The target is a deaminase from the Streptomycetaceae, possibly a single domain of the full protein. Its binding site is a surface of β-strands and neighboring loops, and the binder is a nanobody (VHH). All structures and binding outcomes here are computed predictions, not laboratory measurements.

Target sequence: MPHTVSTLLVDRTVYTQSNVLGEGDPELHSAVQEFLDGLPPYQREPFAARCAETGLISDVLHRLDEQRGDGGEITLDEARPHFAESWISSIAVRPDDEQEHGKPVAPCRSCAALLAELGVEVVEVGQR

Starting nanobody: EVQLVESGGGLVQAGGSLRLSCVASGIISDYDFMAWYRQPPGNERDWVATIVAERTKYADSVKGRFTVSRDNAKNTLYLQMNSLEPEDTATYYCWDQLNLIWGQGTLVTVSS

Backbone model:
Amino acid sequence: MPHTVSTLLVDRTVYTQSNVLGEGDPELHSAVQEFLDGLPPYQREPFAARCAETGLISDVLHRLDEQRGDGGEITLDEARPHFAESWISSIAVRPDDEQEHGKPVAPCRSCAALLAELGVEVVEVGQR
Amino acid sequence: EVQLVESGGGLVQAGGSLRLSCVASGIISDYDFMAWYRQPPGNERDWVATIVAERTKYADSVKGRFTVSRDNAKNTLYLQMNSLEPEDTATYYCWDQLNLIWGQGTLVTVSS
Repeated sequence: MPHTVSTLLVDRTVYTQSNVLGEGDPELHSAVQEFLDGLPPYQREPFAARCAETGLISDVLHRLDEQRGDGGEITLDEARPHFAESWISSIAVRPDDEQEHGKPVAPCRSCAALLAELGVEVVEVGQR
Repeated sequence: EVQLVESGGGLVQAGGSLRLSCVASGIISDYDFMAWYRQPPGNERDWVATIVAERTKYADSVKGRFTVSRDNAKNTLYLQMNSLEPEDTATYYCWDQLNLIWGQGTLVTVSS
């Protein structure tokens, strides 16, 4: 997988994370993992759990659980309003390649589906 | 290596205006997620405003008073601060996603 840094602006907070490379499996929030596991085959990416986007979403959901303090785990439906007007931007980190360094990176099929489910806006390439 | 240098801070009376600048010494992307933060005396660093591409977003406390902008030809991020209040007193920091770096900060003091 290419090196990518993603930044999520949600609820007046900025989160930044790179994709996971070569280290142990991430522990994702159950709502994220269940969503990924339930995707139809044409949307499944085997590496989706290691993407920066999934990690960022998972981290926000864990924080929401802590804020509620009821011992339960928030669902994606319950979390969706929290992501209203949220943005995510992913860019390539290629320090040895000036032409590719800093270019926008589209989310993979699985991450795109998760972002759409929550209503998170992907900052698009090619604006004038 | 890229560095960010803020400038434009100073002492200003309530109701006044200042424009902060953040100059990058190296390559930044037009799609770079850049932000302004501020750290009031004795407090944590708080998010103020963000720009990515041509899109901007602001903390509620500054919305309508502050404007973030970028001049790509000069590798410079700006923060125009109007209608300043004593509560805006802080060290203002520039942050850059692509290089994951902070500037050194510029102090803004708003007197009543």

Numbering runs sequentially along each chain rather than following an antibody scheme. The target's strands present hydrophobic side chains, including V5, L9, V14, W87 and I91, alongside polar T7 and S89. Its loops contribute charged R12 and E121, the stretch from H101 to P104, and V123 and V125.

How does Y31→R, in the nanobody's CDR1, compare with the starting design?

Result: The mutant scores far below it and is set aside. Tyrosine rests against target P104 and V125, whereas arginine leaves the nanobody without a reliably predicted placement. This nonpolar patch probably suits an aromatic ring better than a flexible, charged side chain.

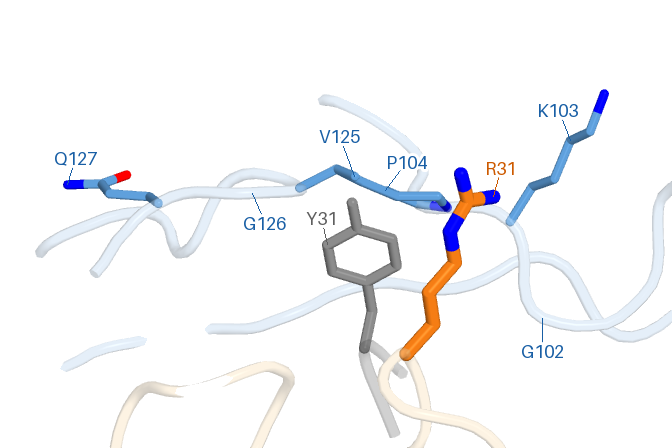
Y31→R, with the old side chain in gray, the new one in orange, and target residues including P104 and V125 in blue. Dashes in these pictures mark polar contacts in a single prediction; the text goes by what most predictions agree on, which may be fewer bonds.

What does L100→I do in CDR3?

Result: It outperforms the starting design in silico and becomes the best design so far. Leucine and isoleucine both lie against target V5, so the contacts do not explain the gain. Branching closer to the backbone may suit the local conformation.

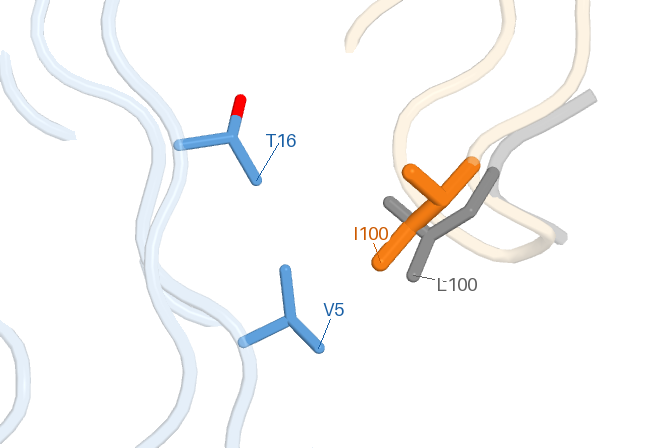
L100→I beside target V5 and T16.

What happens with Q97→M, also in CDR3?

Result: The mutation is computed to be strongly unfavorable and is dropped. Glutamine hydrogen-bonds to target T7 and the backbone of V5 and S89, while nestling among V5, T7 and I91. Methionine yields no dependable model of the complex, plausibly because it has similar reach but lacks the amide that makes those bonds.

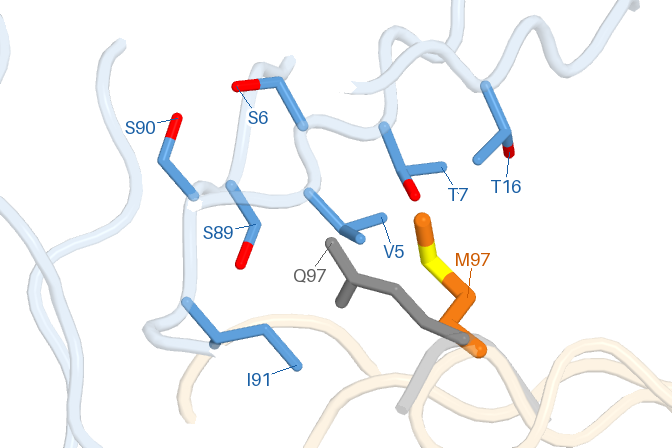
Q97→M, overlaid on the earlier design's pose, with target V5, T7, S89 and I91.

How does L98→V fare at the next CDR3 position?

Result: It is inferior by the score to the best design so far, so leucine stays. Leucine contacts target I91, H101 and G102. Valine keeps I91 and makes a backbone hydrogen bond to H101, but gives up packing against that loop. Binder S29 also loses its hold on G102, suggesting that the shorter side chain supports this corner less well.

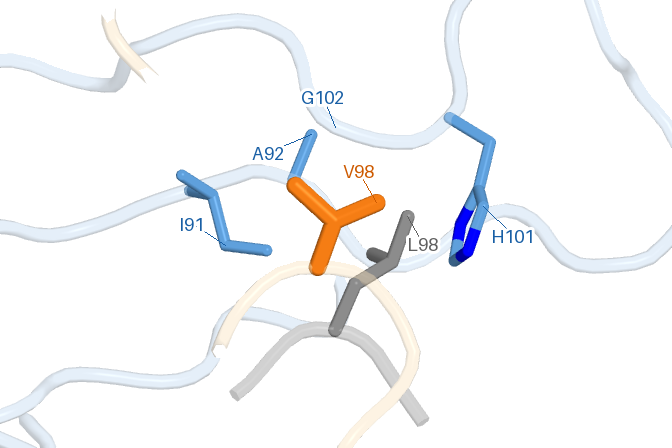
L98→V near target I91, H101 and G102.

What is the effect of D30→S in CDR1?

Result: The mutant scores above the best design so far, and S30 is carried forward with I100. Neither aspartate nor serine touches the target consistently, and binder Y31 loses a contact with target K103. Removing a negative charge or altering the loop's shape might help, but the contacts offer no explanation.

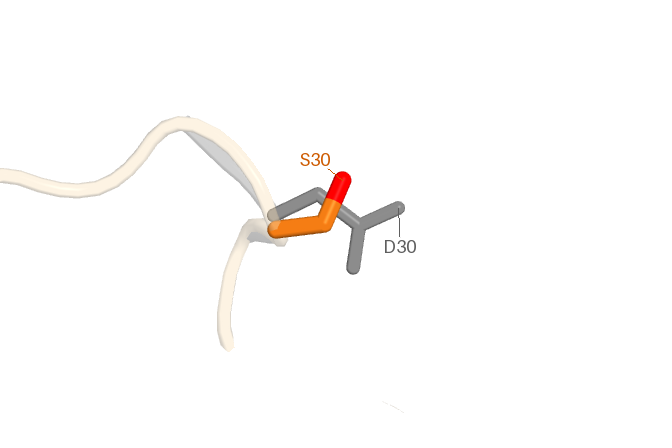
D30→S, with no target residue close enough to be drawn.

Where does F33→V, in CDR1, leave the design?

Result: It underperforms badly in silico and is discarded. Phenylalanine covers T7, L9 and V14 on the target's strands, while the valine mutant has no convincing predicted binding mode. Valine is hydrophobic too, but is probably too small to span this surface.

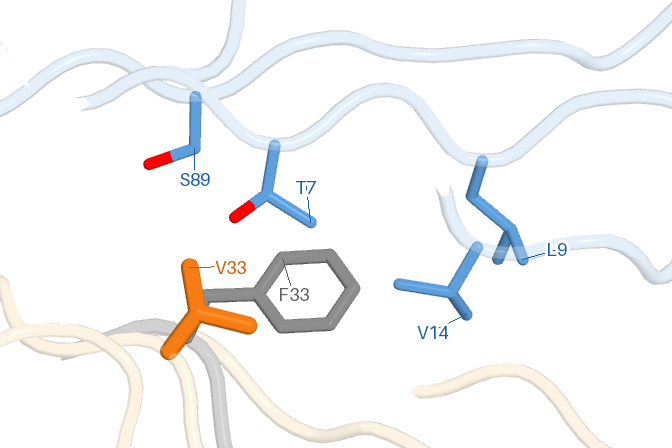
F33→V facing target T7, L9, V14 and S89.

What follows from T50→I in CDR2?

Result: This mutation is computed to be favorable and is kept. Threonine only grazes target L9, whereas isoleucine packs against it, a natural pairing of nonpolar side chains. In the binder's framework, D46 gains a salt bridge to target R12, and W47 a hydrogen bond to its backbone, although some other packing on L9 and V14 disappears. The benefit may come partly from this wider adjustment.

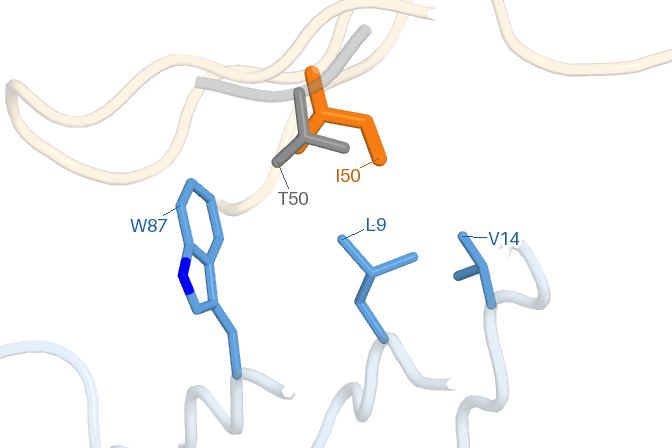
T50→I with target L9, V14 and W87.

How does the design respond to S29→E in CDR1?

Result: The mutant falls far below the best design so far in score, and serine remains. Serine sits against target G102 and hydrogen-bonds to its backbone, but glutamate hardly touches it. Binder L98 also loses G102, and Q97 loses target V5. A close approach to this backbone seems to suit a small hydroxyl better than a long, charged group.

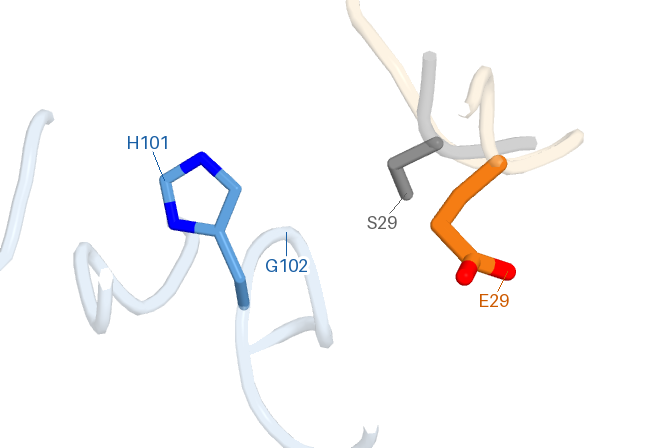
S29→E next to target H101 and G102.

What does L98→Q bring to CDR3?

Result: It scores about level with the best design so far and is not adopted. Glutamine still packs against target I91, but trades leucine's packing on H101 and G102 for a hydrogen bond to H101. Elsewhere, binder I27 and W95 gain contacts, while K57 and Q97 each lose a hydrogen bond. These gains and losses may roughly cancel.

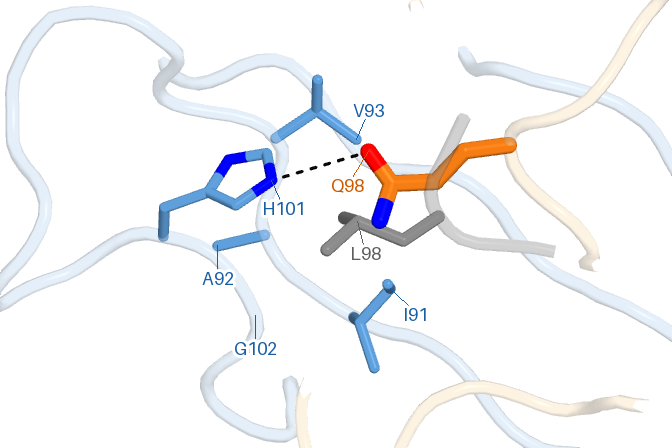
L98→Q among target I91, H101 and G102.

How does F33→W perform in CDR1?

Result: It is superior by the score and becomes the best design so far. By this stage phenylalanine contacts target T7 and V14; tryptophan instead spreads over T7, L9, W87, I88 and S89. Binder W47 adds a backbone hydrogen bond to target R12, though I50 slips off L9. The larger ring probably helps by bridging more of the strand surface.

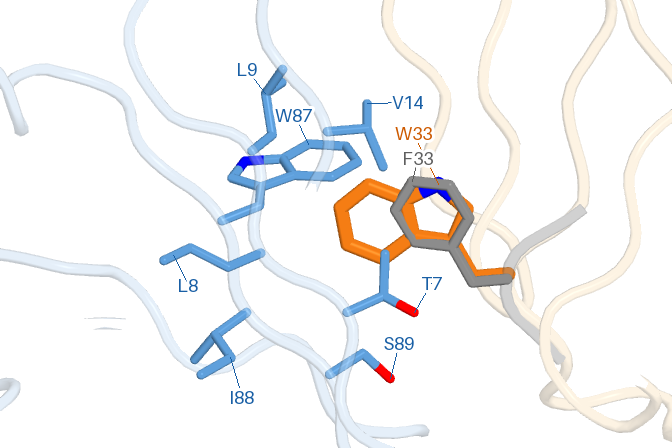
F33→W with target T7, L9, V14, W87, I88 and S89.

What comes of K57→F in CDR2?

Result: The mutant underperforms the best design so far in silico, so lysine is retained. Both side chains lean on target L9 and W87, but only lysine hydrogen-bonds to the backbone of E85. Binder W33 also loses target W87 and I88, and the salt bridge with target R12 passes from D46 to D60. Lysine may fit better because it combines a nonpolar stem with a polar tip.

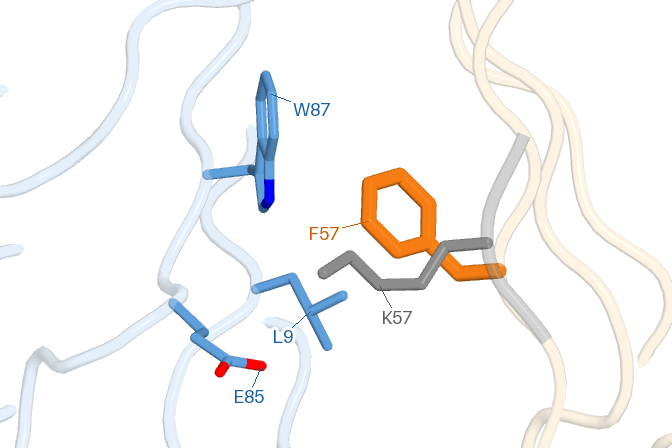
K57→F beside target L9, E85 and W87.

How does Q97→L affect CDR3?

Result: It is far inferior by the score and is rejected. Leucine keeps only the contact with target I91, losing glutamine's hydrogen bonds to T7 and the backbone of V5 and S89. A new hydrogen bond from binder W33 to S89 does not make up the difference. Together with the methionine mutant, this suggests that hydrophobic bulk cannot replace the amide.

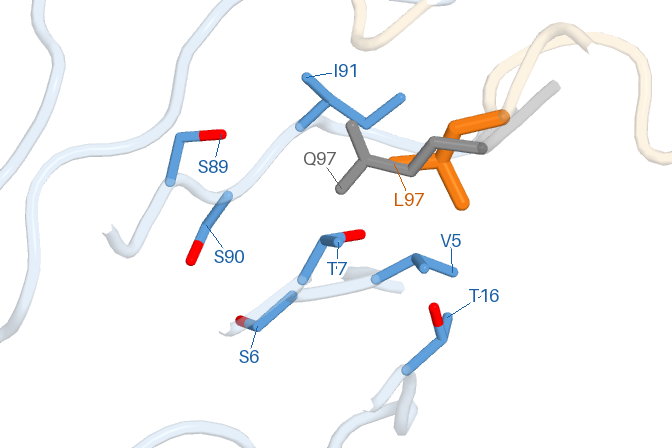
Q97→L amid target V5, T7, S89 and I91.

What is predicted for V52→Y in CDR2?

Result: The mutation is computed to be highly unfavorable, and valine stays. Valine fits against target W87 and V123, but with tyrosine the nanobody's position becomes uncertain. The space probably accommodates a compact hydrophobic group and not a long aromatic one.

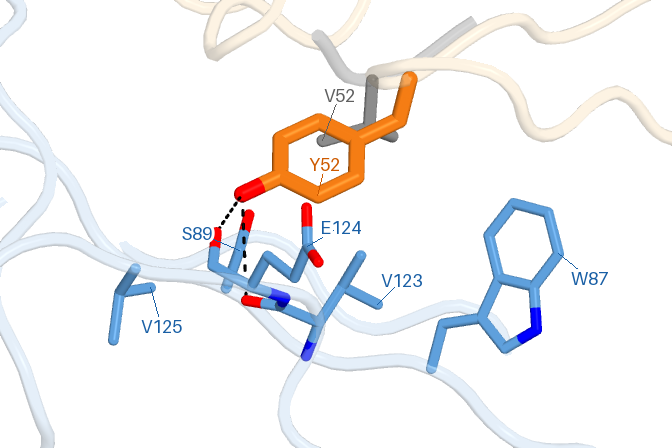
V52→Y near target W87, V123 and V125.

How does I50→L, in CDR2, compare with the best design so far?

Result: It scores far below, so isoleucine is kept. With W33 present, isoleucine only brushes target L9, V14 and W87. Leucine packs against W87, while binder W47 loses a backbone hydrogen bond to target R12. These modest shifts hardly explain so large a drop. Threonine and isoleucine both branch at the β-carbon, so that shape may matter here.

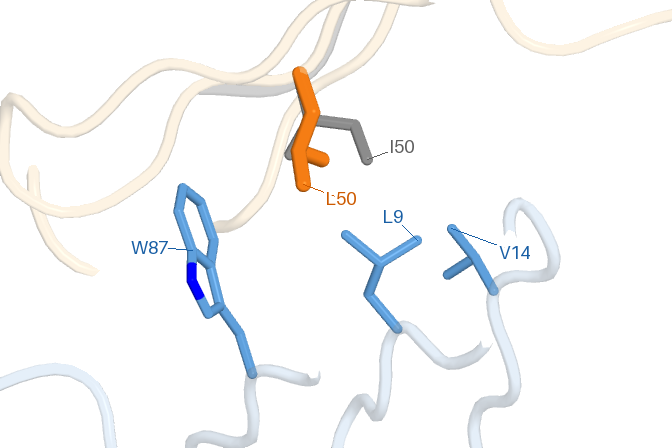
I50→L facing target L9, V14 and W87.

What is the outcome of I27→V in CDR1?

Result: It is computed to be roughly neutral, and the design keeps isoleucine. Either side chain makes only glancing contact with target H101, which may be why trimming it by a carbon matters little.

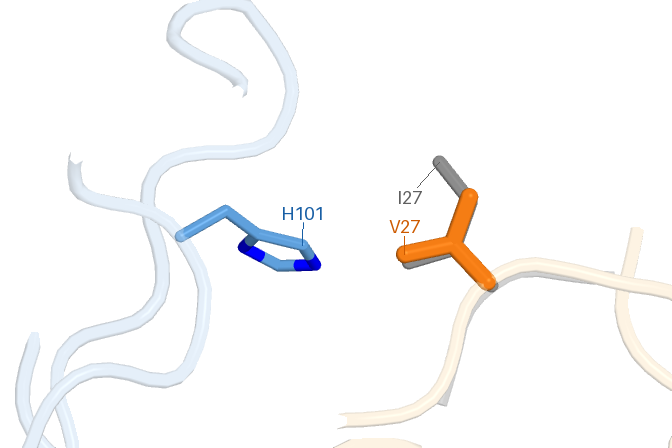
I27→V alongside target H101.

What does W33→P do in CDR1?

Result: This mutant underperforms by a wide margin in silico and is dropped. Tryptophan's broad coverage of the strands shrinks to faint contact with target T7, S89 and I91. Binder D46 and W47 also lose their polar links to target R12. As with valine, a small side chain probably leaves the surface uncovered, and proline may distort the backbone as well.

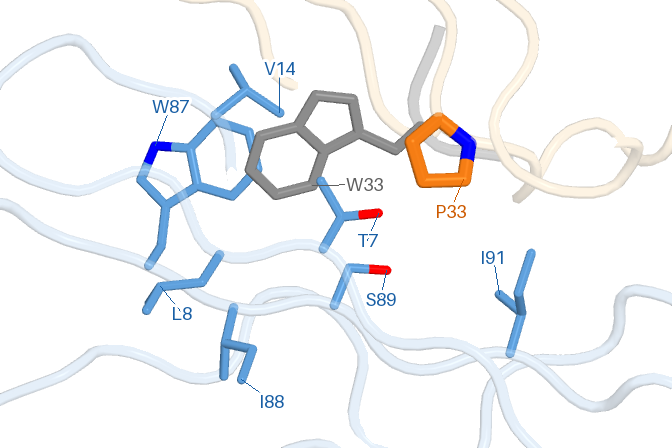
W33→P with target T7, W87, I88, S89 and I91.

How does R55→K fare in CDR2?

Result: It is about equal by the score, and arginine remains. Lysine preserves the salt bridge with target E121 and the packing on W87, though not the contact with V123. A positive charge on a long stem appears to be the useful shared feature.

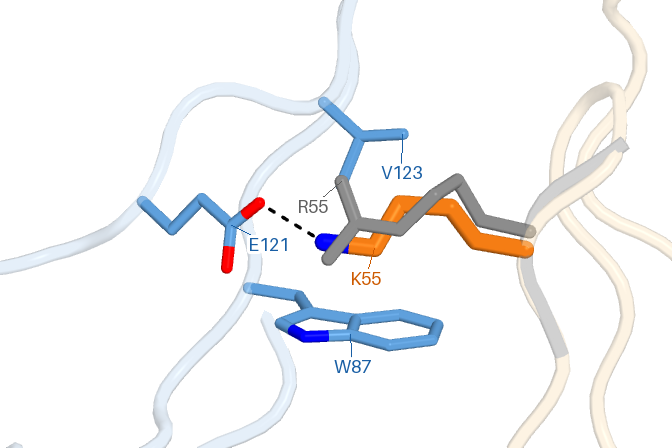
R55→K near target W87, E121 and V123.

What happens with L98→Y in CDR3?

Result: The mutant scores below the best design so far and is not kept. Tyrosine retains leucine's contacts with target I91, H101 and G102, adds V93, and hydrogen-bonds to the backbone of A92 and G102. However, binder I100 loses target V5. The bulkier ring may shift CDR3, so extra local contacts need not improve the whole interface.

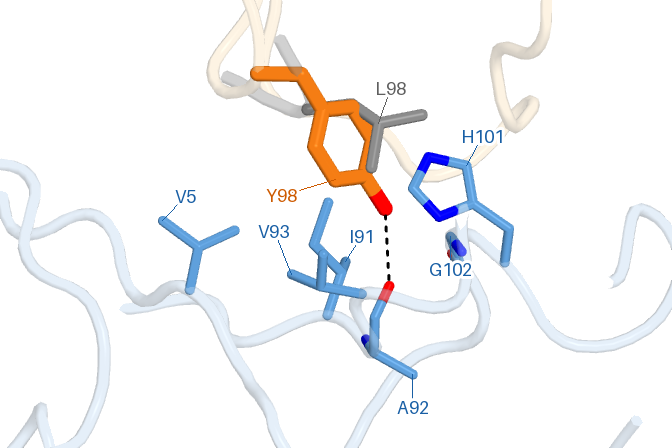
L98→Y with target V5, I91, A92, V93, H101 and G102.

The best design overall combines L100→I, D30→S, T50→I and F33→W. It scores far above the starting nanobody, and its interface is predicted with confidence.

Final nanobody: EVQLVESGGGLVQAGGSLRLSCVASGIISSYDWMAWYRQPPGNERDWVAIIVAERTKYADSVKGRFTVSRDNAKNTLYLQMNSLEPEDTATYYCWDQLNIIWGQGTLVTVSS

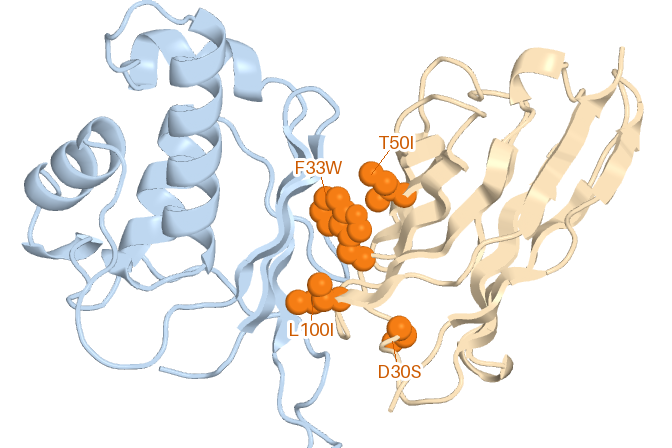
The final complex, with the target in pale blue, the binder in pale orange, and side chains that differ from the start as orange spheres.

Against this target, the predictions favor a binder that covers the strands while hydrogen-bonding to their backbone. At the center, position 33 calls for a large aromatic side chain, with tryptophan the best tried, and position 97 for glutamine's amide. Around them, the predictions favor a small serine at 29 against target G102, tyrosine at 31 over P104 and V125, and a compact valine at 52 beside W87. Isoleucine is preferred at binder positions 50 and 100, and serine over aspartate at 30, for less clear reasons. Position 98 does best with a medium-sized leucine or glutamine.

Polar contacts complete the modelled interface: binder K57 reaches the backbone of target E85, arginine or lysine at 55 pairs with E121, and framework D46 and W47 hold target R12. The predictions argue against shrinking position 33, making 97 hydrophobic, and putting leucine at 50 or valine at 98. They also disfavor long, charged side chains at 29 and 31, and aromatic bulk at 52, 57 and 98.